The site on this Streptomyces DUF2188 domain-containing protein posed a mixed chemical problem. A helix carrying both acidic and hydrophobic side chains lay beside a strand with backbone groups available for hydrogen bonding, so a binder had to cover nonpolar surface while satisfying the polar groups around it. The binder was a 126-residue nanobody. All structures and binding outcomes here were computed predictions, not measurements.

Target sequence: MNPTMLDSGMVRRKKEKKRPPWGIPKGIVLLATPEGWRTSVLTESGMLCGRLDVPTNTDPQEARSAAAVMVMELARDFHDTHVEVSWEPPQEPWSWTAQVTLAAESDSPSPDAEG

Starting nanobody: QVQLVESGGGLVQPGGSLRLSCVASGFSFSTSPRSSMGWFRQAPGKEREGLSRINLGSDSSTSYSDSVKGRFTISRDNAKNTVYLQMNSLKPEDTAVYYCAREYFFDLHNPEIAYWGQGTQVTVSS

The two are predicted to dock like this:
Amino acid sequence: MNPTMLDSGMVRRKKEKKRPPWGIPKGIVLLATPEGWRTSVLTESGMLCGRLDVPTNTDPQEARSAAAVMVMELARDFHDTHVEVSWEPPQEPWSWTAQVTLAAESDSPSPDAEG
Amino acid sequence: QVQLVESGGGLVQPGGSLRLSCVASGFSFSTSPRSSMGWFRQAPGKEREGLSRINLGSDSSTSYSDSVKGRFTISRDNAKNTVYLQMNSLKPEDTAVYYCAREYFFDLHNPEIAYWGQGTQVTVSS
Repeated sequence: MNPTMLDSGMVRRKKEKKRPPWGIPKGIVLLATPEGWRTSVLTESGMLCGRLDVPTNTDPQEARSAAAVMVMELARDFHDTHVEVSWEPPQEPWSWTAQVTLAAESDSPSPDAEG
Repeated sequence: QVQLVESGGGLVQPGGSLRLSCVASGFSFSTSPRSSMGWFRQAPGKEREGLSRINLGSDSSTSYSDSVKGRFTISRDNAKNTVYLQMNSLKPEDTAVYYCAREYFFDLHNPEIAYWGQGTQVTVSS
């Protein structure tokens, strides 16, 4: 058995976009804590958790803006998808929740495999 | 589409220096104030290790792992959309593939939540 026998489609898979183990973002939970701004990004197939990349004392409106930008960039960079972030009215002074939905402007297709 | 392209790797003797560059495209450092660029490395048989990061916001804060602090320096040039890693006093244990990454969270625990370059080999040997 010679493993060098190439299946042409399989050898070329390195050129495909990597499929992340997480799906397209659908929601955000943003928490102010003494250690910083903690973010949970709800996706189709899991949740991404981490500290938002802003100073601990960042204003809540700036933190929400930063979280939204980060999520839009995640969707764009990993899923080639444009999303919109809609923040819900807060019920607690330290917690914010947002809905993440597909943007209406996603009709500019990337060049497909023909290119 | 985000692309990160590392360069500057190679063979160097112990005690030597190298400067790695990572040119980014598909986004601009000057318009990405809520993210960071980082340098990582992976030696054969070892887990990927975070080395340094630099914030893309106006304060340009930096951090370093204990294994490279004092020997490596991260910097960036927004006009060239490029991040650098100056590596001094290189040791054989610094031999690895070095990667730059665009980090989306402050503390990168899951490499799948970052955009990675292709890597550049650094070999420190006599």

Numbering ran sequentially along each chain, with no antibody scheme. In the starting model, the binder's CDR3 made most of the interface: Arg102 and Tyr104 faced the target's helix, while Phe105, Phe106 and Asp107 followed its strand. Binder Ser36, Arg53 and Asn55 converged on target Asp53. Each step was built on and compared with the baseline, the best design up to that point.

In step 1, predicted affinity after p.Ser32Lys and p.Asn55Tyr was sharply reduced. Binder Ser32 in CDR1 had only grazed target Glu73, whereas Asn55 in CDR2 had hydrogen-bonded to target Asp53. The variant could not be placed reliably. Replacing a compact amide with a ring may have broken that bond, although the lysine could also have contributed.

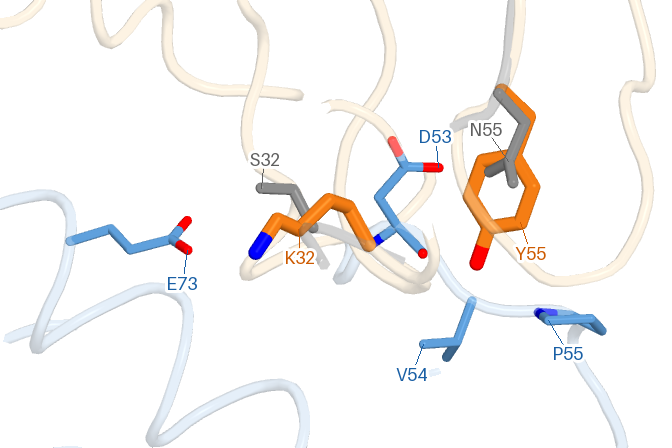
The p.Ser32Lys and p.Asn55Tyr variant overlaid on the baseline pose, with old side chains gray, new ones orange, and target residues including Asp53 and Glu73 blue. These views use one predicted model apiece and draw its polar contacts as dashes; the text follows the consensus of the predictions, so the two can differ.

In step 2, p.Arg53His and p.Phe105Gln, placed in the baseline, shifted modelled binding very unfavorably. Binder Arg53 in CDR2 had formed a salt bridge with target Asp53, and Phe105 had rested against target Thr39, Leu48, Cys49, Gly50 and Met70. No dependable pose remained. Either a shorter, mostly neutral histidine or a polar glutamine on that largely nonpolar patch could have been responsible.

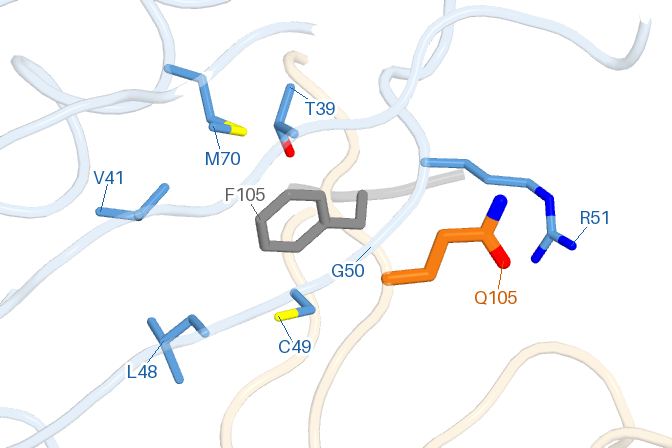
The p.Phe105Gln mutation beside target Thr39, Leu48, Cys49 and Met70.

In step 3, p.Ile113Tyr seemed to diminish predicted affinity greatly. The CDR3 isoleucine had leaned on target Leu48, and with tyrosine the binding geometry became uncertain. This single mutation suggested that the position had little room for a large ring.

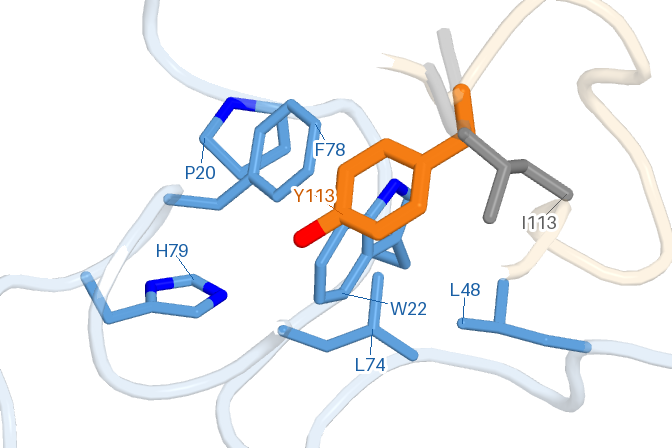
The p.Ile113Tyr mutation overlaid on the baseline pose near target Trp22, Leu48 and Phe78.

Introduced in step 4, p.Asp107Glu and p.Tyr115Phe were a major setback for computed binding. Binder Asp107 had hydrogen-bonded to the backbone of target Arg51, and Tyr115, at the end of CDR3, had lain against target Phe78. Both mutations were conservative, yet no convincing complex emerged. Glutamate's extra methylene may have misplaced the carboxylate, but the lost tyrosine hydroxyl was not tested separately.

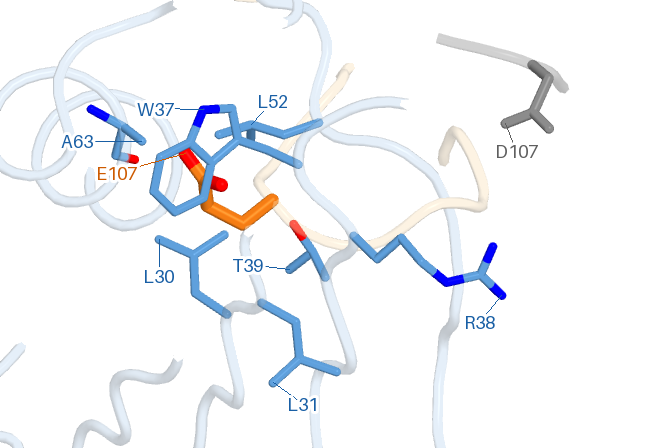
The p.Asp107Glu mutation superposed on the baseline pose, with target Trp37, Arg38, Thr39 and Leu52.

The step 5 variant, p.Phe105Tyr with p.Tyr115Trp, was predicted to be strongly affinity-lowering. Both binder aromatics grew, one where it had met the target's strand and Met70, the other where it had met target Phe78. Either might have crowded its site, but without a trustworthy pose the cause stayed open.

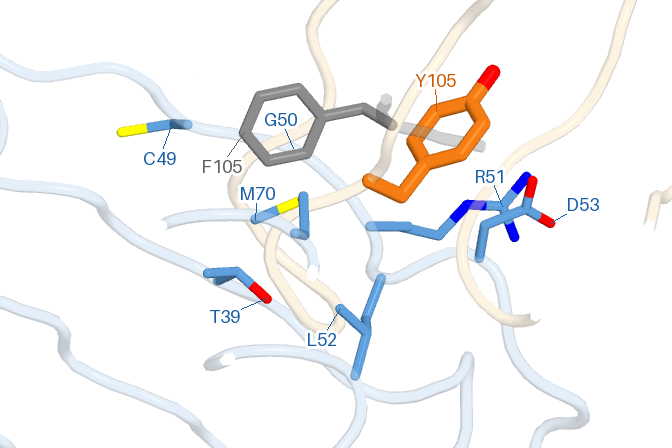
The p.Phe105Tyr mutation laid onto the baseline pose near target Thr39, Cys49, Gly50 and Met70.

In step 6, expected affinity after p.Ser36Asn and p.Ala114Val fell steeply. Binder Ser36 in CDR1 had held target Asp53 through both backbone and side chain, while Ala114 in CDR3 had just brushed target Phe78. The variant had no secure placement. The longer asparagine could have upset the hydrogen bonds, or the branched valine could have disturbed the loop.

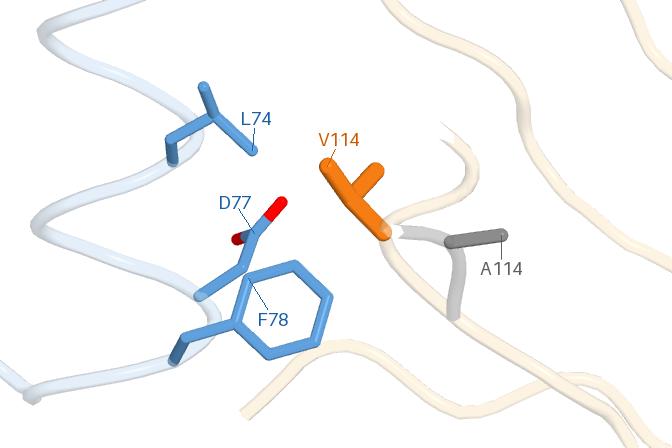
The p.Ala114Val mutation overlaid on the baseline pose beside target Leu74, Asp77 and Phe78.

In step 7, p.Phe105Tyr, placed alone in the baseline, shifted predicted binding very unfavorably. One added hydroxyl was enough to leave the pose unresolved, so the tryptophan of step 5 was not needed for a large loss. The phenylalanine's seat between the target's strand and Met70 probably offered neither space nor a partner for a polar tip.

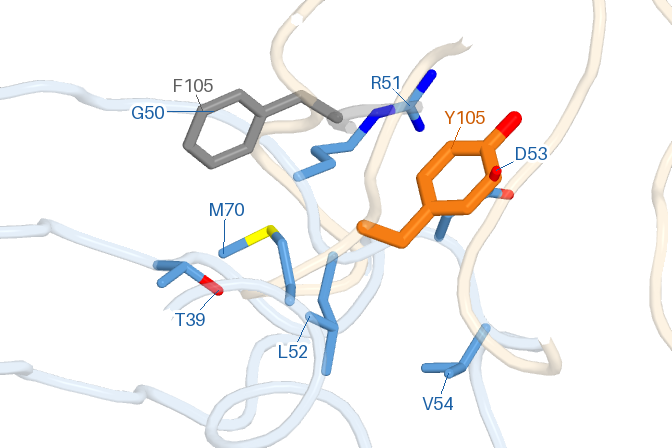
The p.Phe105Tyr mutation superposed on the baseline pose near target Thr39, Gly50, Arg51 and Met70.

In step 8, p.Asp107Arg appeared to diminish modelled affinity severely. The aspartate's short carboxylate had accepted a hydrogen bond from the backbone of target Arg51, and the variant found no reliable pose. Arginine's side chain could not serve as that acceptor, and it may also have been repelled by the target's arginine.

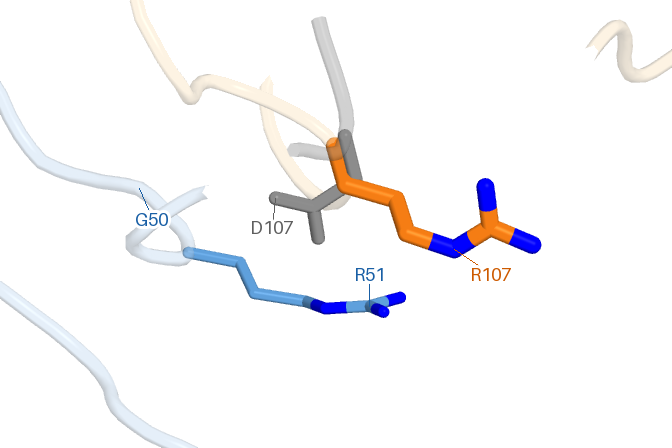
The p.Asp107Arg mutation beside target Gly50 and Arg51.

Introduced in step 9, p.Tyr104Phe and p.Tyr115Phe were a large setback for predicted binding. Binder Tyr104 had stretched across target Met70, Glu73, Leu74, Asp77 and Phe78, hydrogen-bonding to Asp77. Both binder rings survived without their hydroxyls, yet the complex became uncertain. Loss of the Asp77 bond was a plausible cause, though the mutation at 115 could have shared the blame.

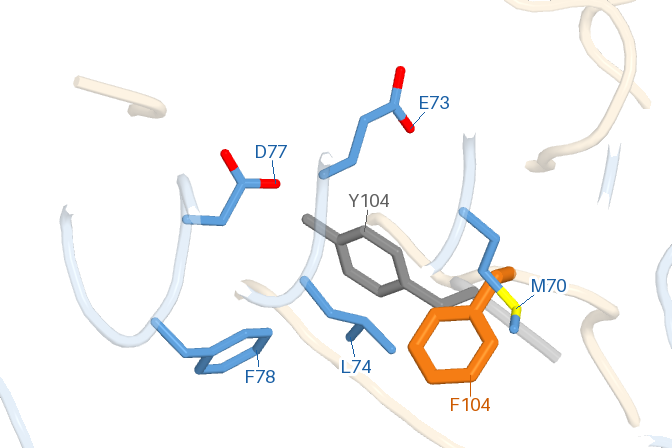
The p.Tyr104Phe mutation laid onto the baseline pose against target Met70, Glu73, Leu74, Asp77 and Phe78.

The step 10 variant, p.Ala114Phe with p.Tyr115Phe, was computed to be strongly affinity-lowering. Both binder positions had bordered target Phe78, the alanine only marginally. An extra ring might have extended the aromatic packing, but no credible arrangement emerged. Crowding at 114 and the missing hydroxyl at 115 both remained possible explanations.

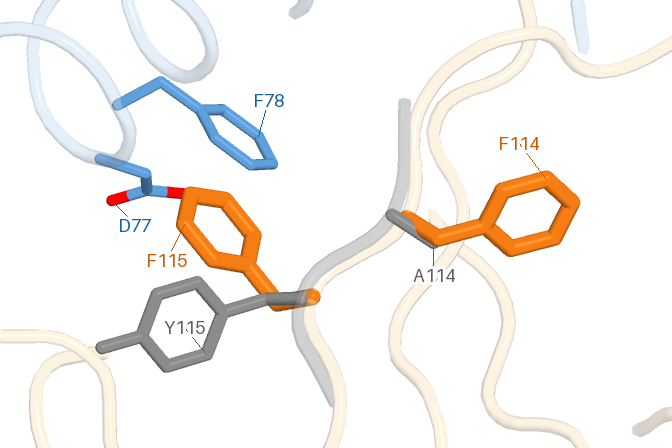
The p.Ala114Phe and p.Tyr115Phe mutations overlaid on the baseline pose near target Asp77 and Phe78.

In step 11, predicted affinity after p.Ser35Tyr and p.Ile113Thr was greatly reduced. Binder Ser35 in CDR1 had scarcely reached target Asp53, and Ile113 had contacted target Leu48. The variant's orientation was unresolved. Tyrosine may have crowded the binder's polar groups around target Asp53, while threonine kept isoleucine's branching but brought a hydroxyl to a hydrophobic contact.

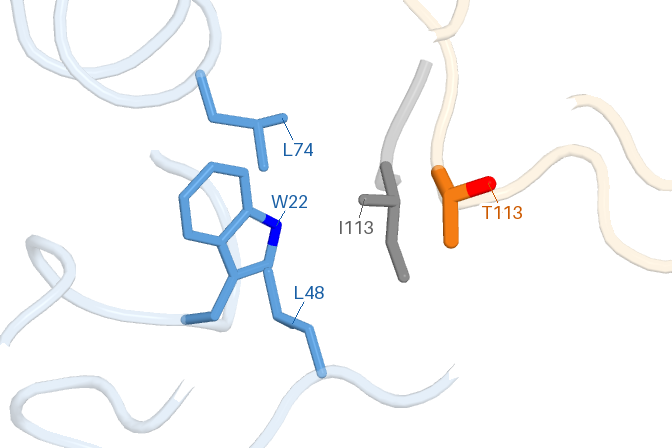
The p.Ile113Thr mutation superposed on the baseline pose near target Trp22, Leu48 and Leu74.

In step 12, p.Phe106Trp and p.Asp107Arg, placed in the baseline, shifted computed binding very unfavorably. Binder Phe106 had paired backbone to backbone with target Arg51 and rested against target Arg51 and Asp53. No clear pose was obtained. Since the arginine mutation alone had done comparable damage in step 8, this said little about tryptophan.

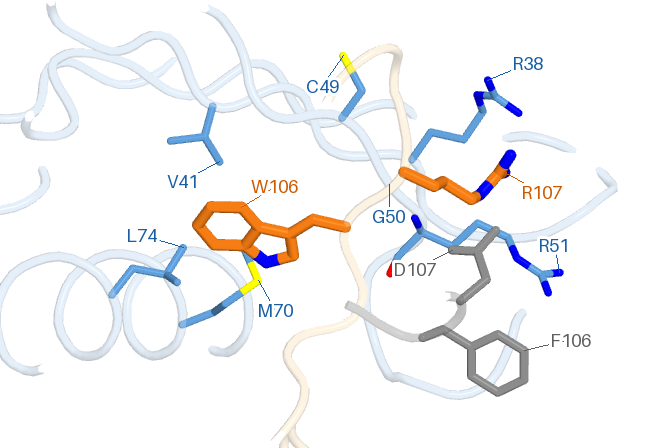
The p.Phe106Trp and p.Asp107Arg mutations laid onto the baseline pose near target Cys49, Gly50 and Arg51.

In step 13, p.Ile113Ala seemed to enhance predicted affinity. Alanine kept the contact with target Leu48 and added one with target Trp22, while binder Asn110 gained a hydrogen bond to the backbone of target Cys49. A small, unbranched side chain probably let CDR3 settle closer, a reading consistent with the tyrosine and threonine variants. This design became the baseline.

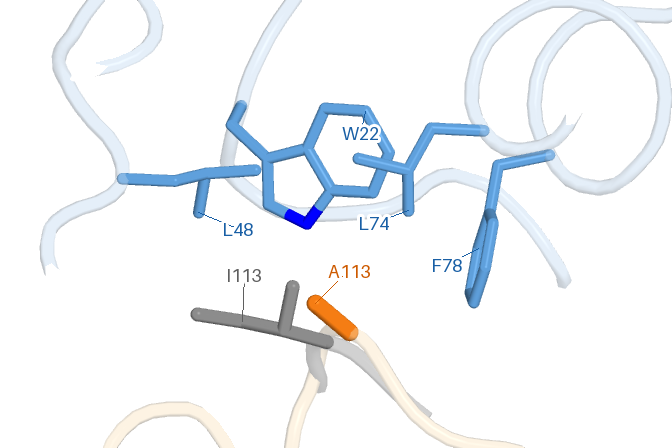
The p.Ile113Ala mutation among target Trp22, Leu48, Leu74 and Phe78.

Introduced into that baseline in step 14, p.Arg34Val and p.Phe106Ala were an improvement for modelled binding. In CDR1, Arg34 had touched target Val69, whereas valine met target Ala66, Val69 and Met70, a nonpolar patch that plausibly suited it better. Binder Ala106 kept the backbone bond to target Arg51 and the same packing partners, so the ring appeared dispensable. Binder Asp107 also gained contact with target Gly50. Neither mutation was isolated, and both were carried forward.

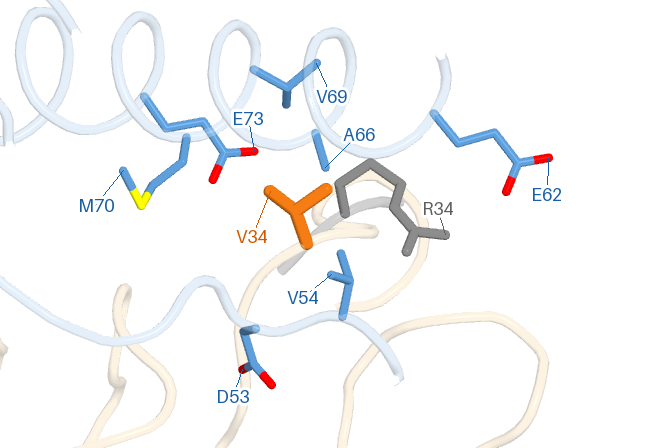
The p.Arg34Val mutation beside target Ala66, Val69 and Met70.

The step 15 variant, p.Ser35Thr with p.Glu103Leu, was predicted to be affinity-enhancing. Binder Thr35 skimmed target Asp53 and Glu73, as serine had, and now Met70 too. Position 103 in CDR3 made no persistent target contact before or after, so the mutated residues' own contacts did not explain the gain. The pose did shift: binder Glu112 left target Pro21 and took over from binder Asn110 both the packing on target Leu48 and the hydrogen bond to the Cys49 backbone. An indirect effect on loop shape was possible, and both mutations were kept.

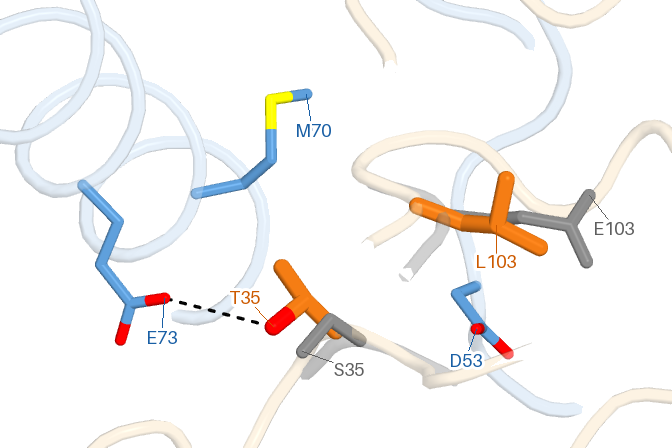
The p.Ser35Thr and p.Glu103Leu mutations with target Asp53, Met70 and Glu73.

The best design overall combined p.Arg34Val, p.Ser35Thr, p.Glu103Leu, p.Phe106Ala and p.Ile113Ala. Its predicted binding was far better than that of the start, and its interface was modelled with confidence.

Final nanobody: QVQLVESGGGLVQPGGSLRLSCVASGFSFSTSPVTSMGWFRQAPGKEREGLSRINLGSDSSTSYSDSVKGRFTISRDNAKNTVYLQMNSLKPEDTAVYYCARLYFADLHNPEAAYWGQGTQVTVSS

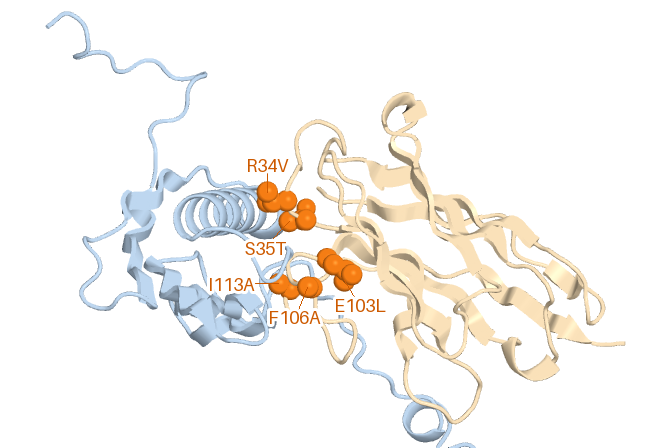
The whole final complex, with the target pale blue, the binder pale orange and side chains differing from the start as orange spheres.

Along the target's helix, the predictions favored a compact hydrophobic residue at binder position 34 and tyrosines at 104 and 115, both of which ended up against target Phe78 and hydrogen-bonded to target Asp77. Binder Arg102, never varied, formed salt bridges with target Glu73 and Asp77 despite lying near target Arg76. Along the strand, the favored binder had phenylalanine at 105, a backbone hydrogen bond at 106, where alanine sufficed, and a short carboxylate at 107, with Glu112 reaching the backbone of target Cys49. A small residue suited binder position 113, finally lodged against target Trp22 and Phe78, and binder Ser36, Arg53 and Asn55 remained around target Asp53.

The predictions most clearly disfavored a ring hydroxyl at binder position 105, arginine at 107 and a bulky ring at 113. On the weaker evidence of paired mutations, they also argued against altering the residues around target Asp53, enlarging binder Ala114 or removing the hydroxyls of binder Tyr104 and Tyr115.